Biochemist: What is the target, and where does the binder sit?

Structural biologist: It is a methyltransferase domain-containing protein from Actinomycetes, possibly just one domain of it. The binder, a nanobody, is modelled against a site made mostly of helices and loops. Every structure and outcome here is predicted, and none rests on measurement.

Biochemist: Numbering runs sequentially along each chain, without an antibody scheme.

The target is: MDQPNAIREPVPDRASTRRDPEEESVHRALERFYRAGKPPWDTGVTPPELVALVEGHGALPPGRALELGCGTGTNALYLAQNGWEVAAVDLIDRAVDQAKQKAAAAGAAVRLLHGDATRLDELDVPGPFDLFFDLSCYCGVPLHRRDAYAAGLTRRAAPGARLLMFGYGPEPLGNPVTEVASWAAGVTADELRARFAGWELLDVTPGTNAMPTFWFTLRRDAQQRY

The starting nanobody is: QVQLVESGGGSVQAGGSLRLSCAASGSTSVIKIMGWFRQAPGKEREGVAALMVSSGSQYYADSVKGRFTVSLDNAKNTVYLQMNSLKPEDTALYYCAAFLFLFGDWDEEEMYLYWGQGTQVTVSA

In silico complex, binder last:
Amino acid sequence: MDQPNAIREPVPDRASTRRDPEEESVHRALERFYRAGKPPWDTGVTPPELVALVEGHGALPPGRALELGCGTGTNALYLAQNGWEVAAVDLIDRAVDQAKQKAAAAGAAVRLLHGDATRLDELDVPGPFDLFFDLSCYCGVPLHRRDAYAAGLTRRAAPGARLLMFGYGPEPLGNPVTEVASWAAGVTADELRARFAGWELLDVTPGTNAMPTFWFTLRRDAQQRY
Amino acid sequence: QVQLVESGGGSVQAGGSLRLSCAASGSTSVIKIMGWFRQAPGKEREGVAALMVSSGSQYYADSVKGRFTVSLDNAKNTVYLQMNSLKPEDTALYYCAAFLFLFGDWDEEEMYLYWGQGTQVTVSA
Repeated sequence: MDQPNAIREPVPDRASTRRDPEEESVHRALERFYRAGKPPWDTGVTPPELVALVEGHGALPPGRALELGCGTGTNALYLAQNGWEVAAVDLIDRAVDQAKQKAAAAGAAVRLLHGDATRLDELDVPGPFDLFFDLSCYCGVPLHRRDAYAAGLTRRAAPGARLLMFGYGPEPLGNPVTEVASWAAGVTADELRARFAGWELLDVTPGTNAMPTFWFTLRRDAQQRY
Repeated sequence: QVQLVESGGGSVQAGGSLRLSCAASGSTSVIKIMGWFRQAPGKEREGVAALMVSSGSQYYADSVKGRFTVSLDNAKNTVYLQMNSLKPEDTALYYCAAFLFLFGDWDEEEMYLYWGQGTQVTVSA
């Protein structure tokens, strides 16, 4: 699942983690897509933006990577095949199961976990990580869970770690937090700067969609507060 | 769950107008965009217009720009497609779609979760 769906309230396997009705509806819709077969967004193609970050001239040296909202694992496997030690998380059981089957078939060592990207403390994904990848996961996180998402990544980020994120903006209106439904509010540069304390927003590049989409690159500050 | 019901289709002579309606019910607060698609006989289904609910942003296929207008009635959870200056090539089965997953663009039909059953528009020469 490329969107964590998690909110505050929970499913039966986590007594404290019930979803609100909107989140539950989205979760069921995503499960339906995976149950019916391969979802249309599962193209098997890694975005050129991630490729540019880890291949060729100026590529990041391989280290440890965490993917948030990995779906069936296309990008997690890509990173592993490029020398990264990879962990990946998705909220949808069936997506993770398919990712595990793909990894096994490819002989790729990837840690694939069913879980909520906003509740990483409940998962065995200890840091530090050098690279975080998020393809449309964060922009679908409900607003009230986004601080938990940012804190979870921040605690697991090595100094100088990179976050590469793709998301839909709420353009042209910006991010009117009080006027947008709690989930799927989109994402803006101003929000990321405010929420990811201790990170620097290095780049914002428009995506190729007619709708307002963006690639964001953040870097964890190299120095801890002293 | 979201249910979508189209209405307003029919027959009209070239140059005429029709207004299609798509009433949404159920868990409609999760809908960020609503779109109109059409499928002419022997052709692939194509995006016609879409409206982003939160911003009011509108998207149109080049073939209908200036002739078609999409609009929203929030009180009724209903999206309209006003079709003016209709041409025989606008003849198609028109579908309403809702809830674009955050991977697609407005005209990528496979990225929409909810679909109506369609309403026929026929434009005679």

Which contacts does it begin with?

Structural biologist: Mostly those of its CDR3 loop. Binder Phe101 lies against target Ala29, Leu30, Phe33 and Trp41, while binder Gly104 and Asp105 form hydrogen bonds around target Tyr168 and Asn209 to Met211. Each step changes the best binder so far, the reference, and is compared with it.

Biochemist: Is Gln58→Pro + Phe103→Lys worth pursuing for binding?

Structural biologist: Yes, it is predicted to bind better and becomes the reference. Position 58, in CDR2, has no stable target contact before or after. In CDR3, Phe103 rests against target Trp41 and Ser136, whereas lysine keeps only Trp41. Its long, positively charged side chain can suit an aromatic ring, but neither change can be credited separately.

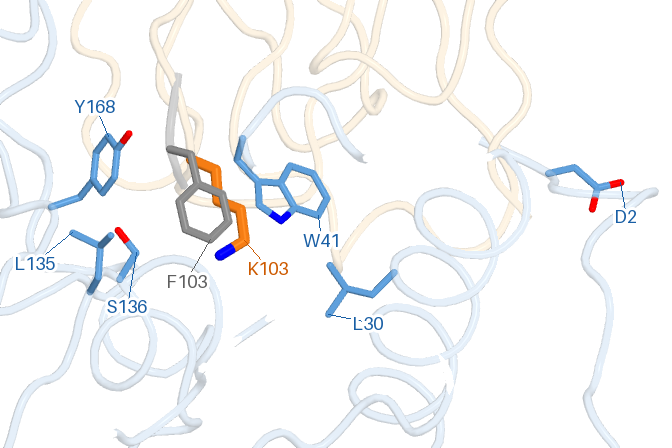
Binder Phe103→Lys near target Trp41 and Ser136, with the old side chain gray, the new one orange and target residues blue. Throughout, dashed lines are the polar contacts of just the one model drawn; a bond that most other predictions lack is treated as absent in the text.

Biochemist: Is Phe99→Arg + Asp107→Asn a predicted improvement on the reference?

Structural biologist: No, a large setback, so both are dropped. Within CDR3, arginine loses Phe99's faint contact with target Met211, and position 107 has no lasting contact either way. Target Asn209 trades a hydrogen bond with binder Gly104 for one with Asp105, and binder Ser57 and Leu113 lose contacts. The more positive loop may settle differently.

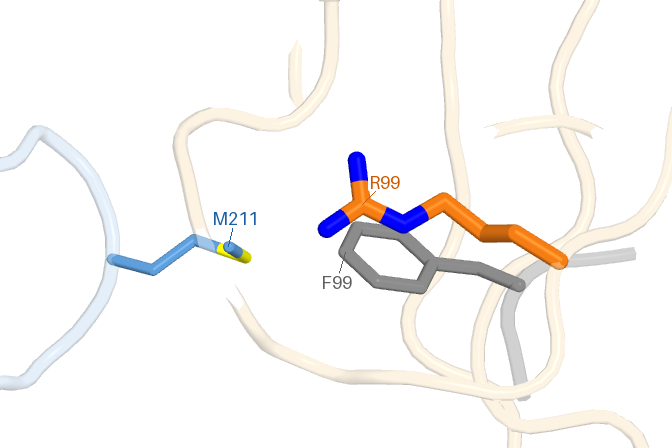
Binder Phe99→Arg beside target Met211.

Biochemist: Is Phe99→Lys + Gly104→Leu expected to bind more strongly or more weakly?

Structural biologist: More weakly, and the reference stays. Lys99 also gives up target Met211. Leu104 reaches target Pro40 and Trp41 and retains the backbone hydrogen bond to Tyr168, but loses the one to Asn209. Binder Phe101 also leaves target Trp41. Glycine may allow a close backbone fit that leucine disturbs.

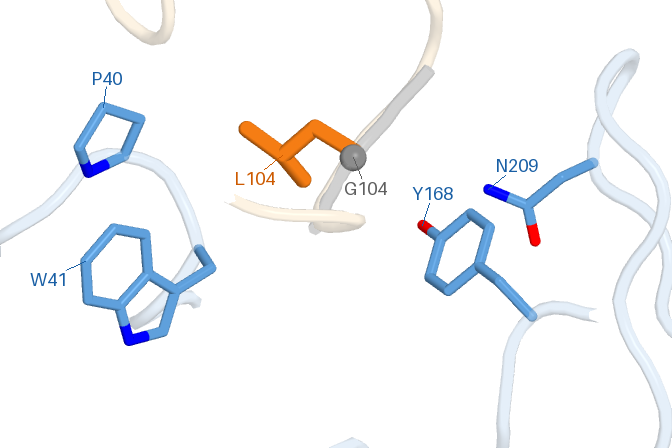
Binder Gly104→Leu among target Pro40, Trp41, Tyr168 and Asn209.

Biochemist: Does Ile33→Pro + Tyr114→Arg merit following up?

Structural biologist: No, predicted binding is far worse, and neither is kept. In CDR1, proline loses isoleucine's hydrophobic contact with target Met211. In CDR3, Tyr114 only grazes target Arg32, while arginine hydrogen-bonds to target Ser25. The nanobody shifts, and its Ser29 and Lys32 lose contacts with target Glu22, Trp183 and Ala184. Proline may distort CDR1, though arginine could also drive the movement.

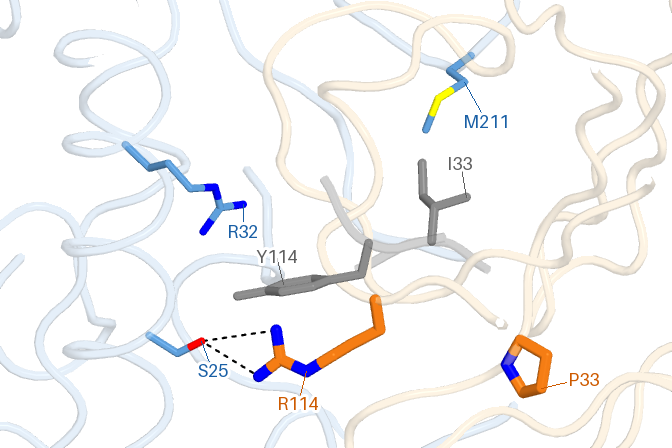
Binder Ile33→Pro + Tyr114→Arg with target Ser25, Arg32 and Met211.

Biochemist: Does Lys103→Met + Gly104→Leu improve on the reference?

Structural biologist: No, it is predicted to fall far behind and is discarded. Methionine still meets target Trp41 but lacks lysine's charge. Leu104 again gains target Pro40 and Trp41 while losing the hydrogen bond to Asn209. Extra hydrophobic contact apparently fails to repay the lost bond, charge or flexibility.

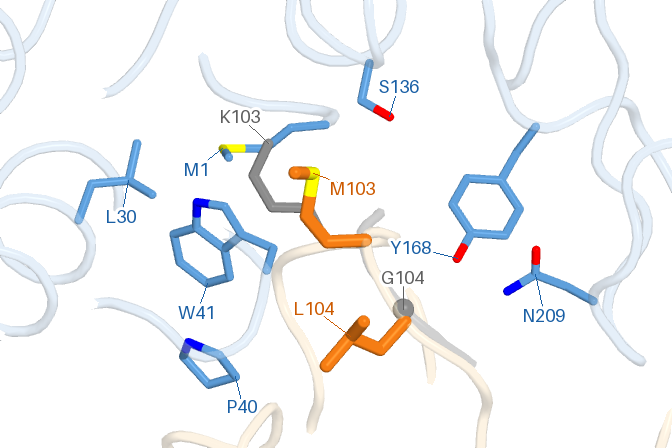
Binder Lys103→Met + Gly104→Leu near target Pro40, Trp41, Tyr168 and Asn209.

Biochemist: Is Gly26→Pro + Phe101→Leu a stronger or weaker binder in the predictions?

Structural biologist: Neither, it is about on par, so the reference stands. Binder position 26, in CDR1, makes no consistent contact in either form. Leu101 keeps target Leu30, Phe33 and Trp41 but no longer reaches Val26 or Ala29. This suggests that the patch tolerates a smaller hydrophobic side chain.

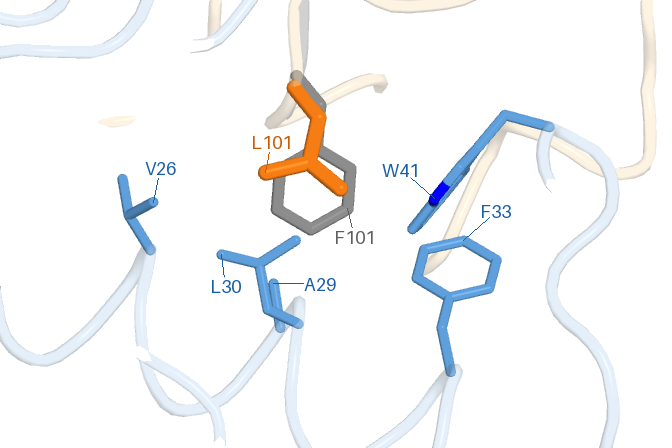
Binder Phe101→Leu with target Val26, Ala29, Leu30, Phe33 and Trp41.

Biochemist: Is Lys103→Val + Trp106→His worth taking further?

Structural biologist: No, it is expected to bind far worse and is set aside. In the reference, these CDR3 residues lean on target Trp41 and Met211, respectively. Shorter valine and smaller, more polar histidine might cover them poorly, but the variant cannot be placed reliably, so its contacts are unknown.

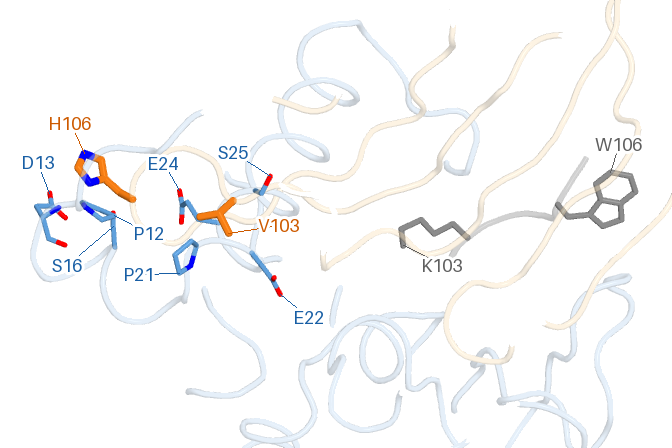
Binder Lys103→Val + Trp106→His laid onto the reference pose, with target Pro21, Glu22 and Ser25 among the residues drawn.

Biochemist: Would Ser55→Tyr + Asp105→Asn be an improvement?

Structural biologist: No, the prediction is a large decline, and the reference holds. In CDR2, Ser55 touches target Gly174, whereas tyrosine meets Gly169 and Pro170 and hydrogen-bonds to the backbone of Ala185 and Gly186. Meanwhile, binder Ser57 and Tyr59 lose contacts with target Glu171. Asn105 bonds to target Asn209 and Ala210 but loses aspartate's bond to the Met211 backbone. A carboxylate may suit those consecutive backbone amides better, though tyrosine could share the blame.

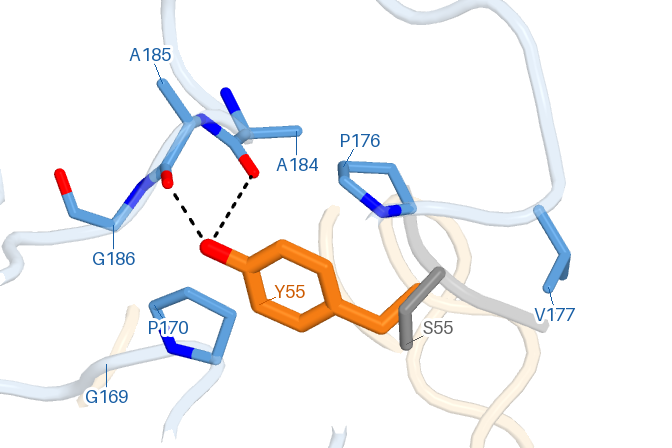
Binder Ser55→Tyr near target Gly169, Pro170, Ala185 and Gly186.

Biochemist: Does Lys103→Trp + Asp105→Asn strengthen or weaken predicted binding?

Structural biologist: It weakens it greatly, so neither change carries forward. No dependable arrangement emerges to show what replaces the contacts with target Trp41 and Asn209 to Met211. Added bulk and the missing carboxylate are both plausible causes.

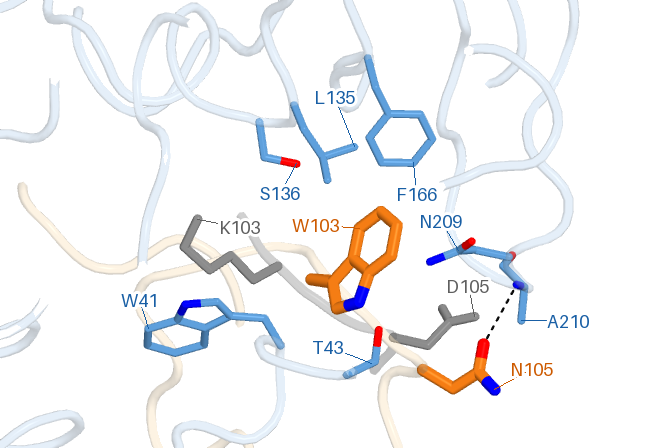
Binder Lys103→Trp + Asp105→Asn with target Trp41, Ser136, Asn209 and Ala210.

Biochemist: Is Ser54→Ala alone worth pursuing?

Structural biologist: Not for binding, which is predicted to be about unchanged, so serine stays. This CDR2 serine sits against target Ala184 and hydrogen-bonds to its backbone. Alanine merely brushes target Val177 and Ala184. The hydroxyl's bond seems to bring little net benefit, perhaps because water competes for it.

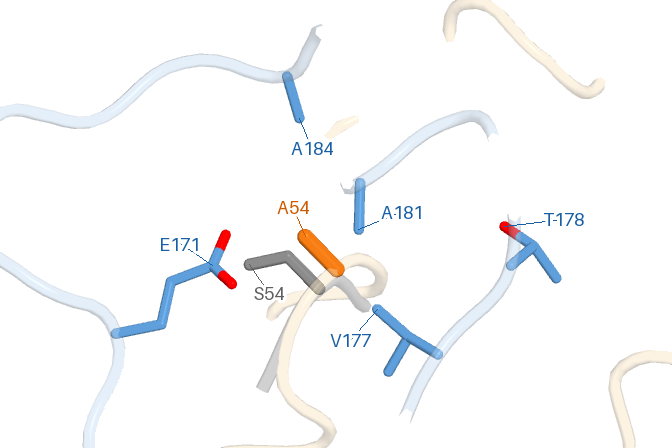
Binder Ser54→Ala near target Val177 and Ala184.

Biochemist: Is Ser54→Phe + Asp105→Tyr predicted to improve matters?

Structural biologist: No, it is much worse, and both are dropped. Large rings replace small groups that bond to the target backbone at Ala184, Ala210 and Met211. They may not fit, but the modelled placement is too uncertain for contacts to explain the result.

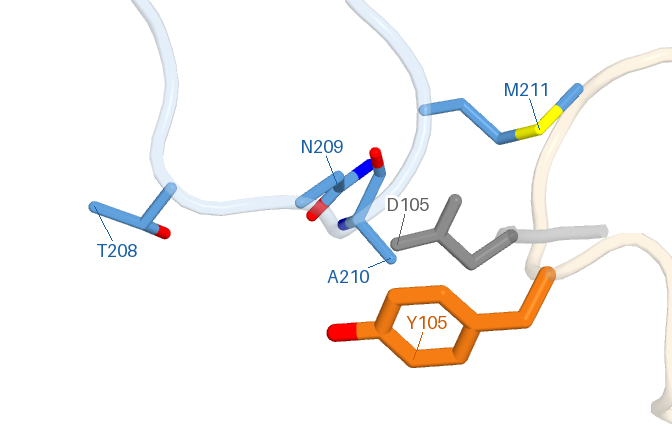
Binder Asp105→Tyr beside target Asn209, Ala210 and Met211.

Biochemist: Is Met52→Trp + Phe99→Met stronger or weaker than the reference?

Structural biologist: Stronger, by prediction, and it becomes the reference. In CDR2, Met52 only skims target Met211 and Pro212, while tryptophan settles against target Tyr168. Met99 loses phenylalanine's slight contact with target Met211. Binder Lys103 and Asp105 gain hydrogen bonds to target Tyr168 and Asn209, respectively, although some other contacts go. The broad tryptophan ring plausibly fills this surface better, but this step does not isolate it.

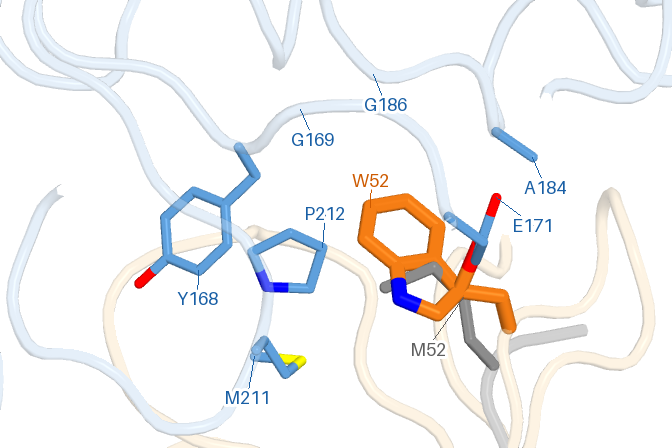
Binder Met52→Trp among target Tyr168, Met211 and Pro212.

Biochemist: Does Lys32→Trp + Phe101→Val deserve pursuing?

Structural biologist: No, computed binding is far worse, and the reference remains. Binder Lys32, in CDR1, hydrogen-bonds to the backbone of target Trp183, and Phe101 covers target Val26, Ala29, Leu30 and Phe33. Tryptophan may forfeit that bond, and valine may be too short where leucine suffices. Without a trustworthy pose for the variant, both ideas are tentative.

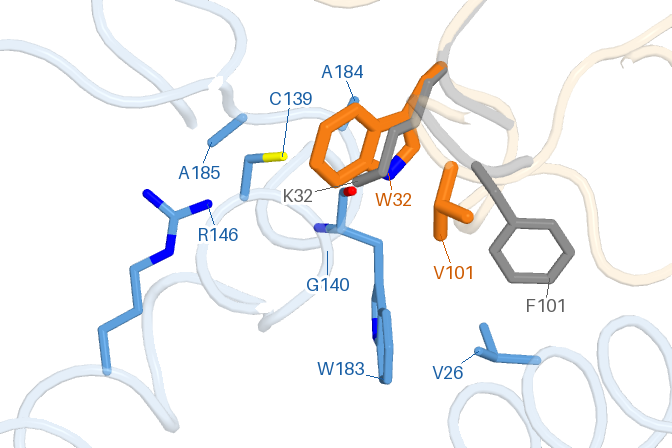
Binder Lys32→Trp + Phe101→Val laid onto the reference pose, with target Val26, Trp183 and Ala184.

Biochemist: On the present reference, is Ser54→Ala an improvement?

Structural biologist: Yes, a predicted improvement, and it is kept. Here serine has no hydrogen bond to the target and only grazes its Asn175 and Ala184. Alanine nestles against target Val180 and Ala184, although binder Leu102 loses target Cys139 and binder Lys103 loses its bond to target Tyr168. With Trp52 and Met99 present, a methyl group apparently gains hydrophobic contact without sacrificing a useful hydroxyl. The same change can fare differently as its surroundings change.

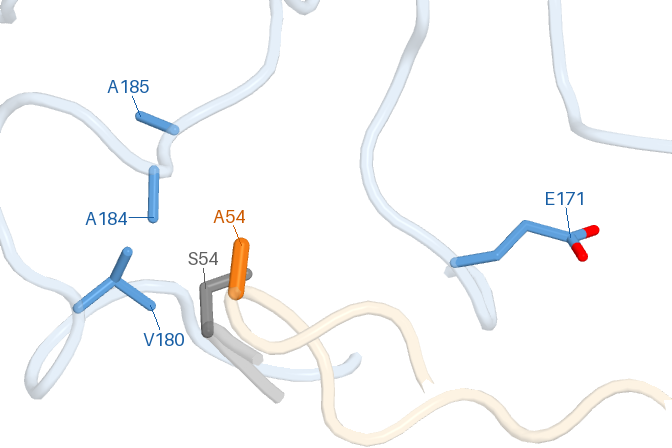
Binder Ser54→Ala near target Val180 and Ala184.

Biochemist: Which design comes out best overall?

Structural biologist: The one carrying Met52→Trp + Ser54→Ala + Gln58→Pro + Phe99→Met + Phe103→Lys. It is predicted to bind far better than the start, with a confidently modelled interface.

Its sequence is: QVQLVESGGGSVQAGGSLRLSCAASGSTSVIKIMGWFRQAPGKEREGVAALWVASGSPYYADSVKGRFTVSLDNAKNTVYLQMNSLKPEDTALYYCAAMLFLKGDWDEEEMYLYWGQGTQVTVSA

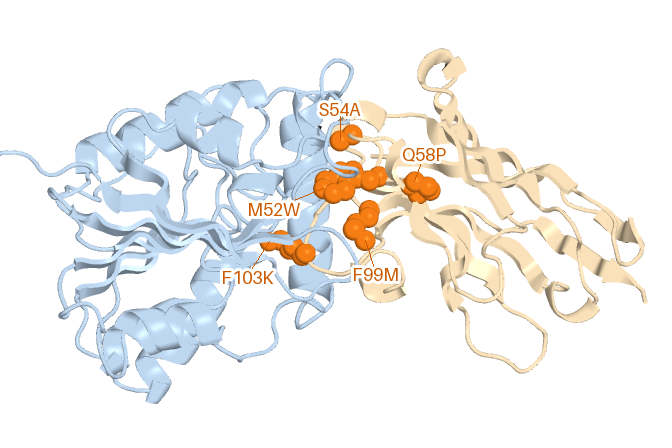
The whole final complex, with the target pale blue, the binder pale orange and side chains that differ from the start as orange spheres.

Biochemist: What does this target want from a binder?

Structural biologist: In CDR3, the predictions favor a sizeable hydrophobic residue at 101 for the target helix around Leu30, lysine at 103 against target Trp41, and Gly104 and Asp105 for hydrogen bonds to target Tyr168 and Asn209 to Met211. In CDR2, they favor tryptophan at 52 over target Tyr168, Pro170, Met211 and Pro212, accompanied by a small alanine at 54. Binder Ile33, Tyr59 and Trp106 add hydrophobic cover for target Met211, while binder Ser29 and Lys32 supply polar contacts.

They disfavor positive charge at binder position 99, bulk at 104, proline at 33, and replacing Lys103 or Asp105. Those cautions all come from paired changes, so each position's share remains an inference.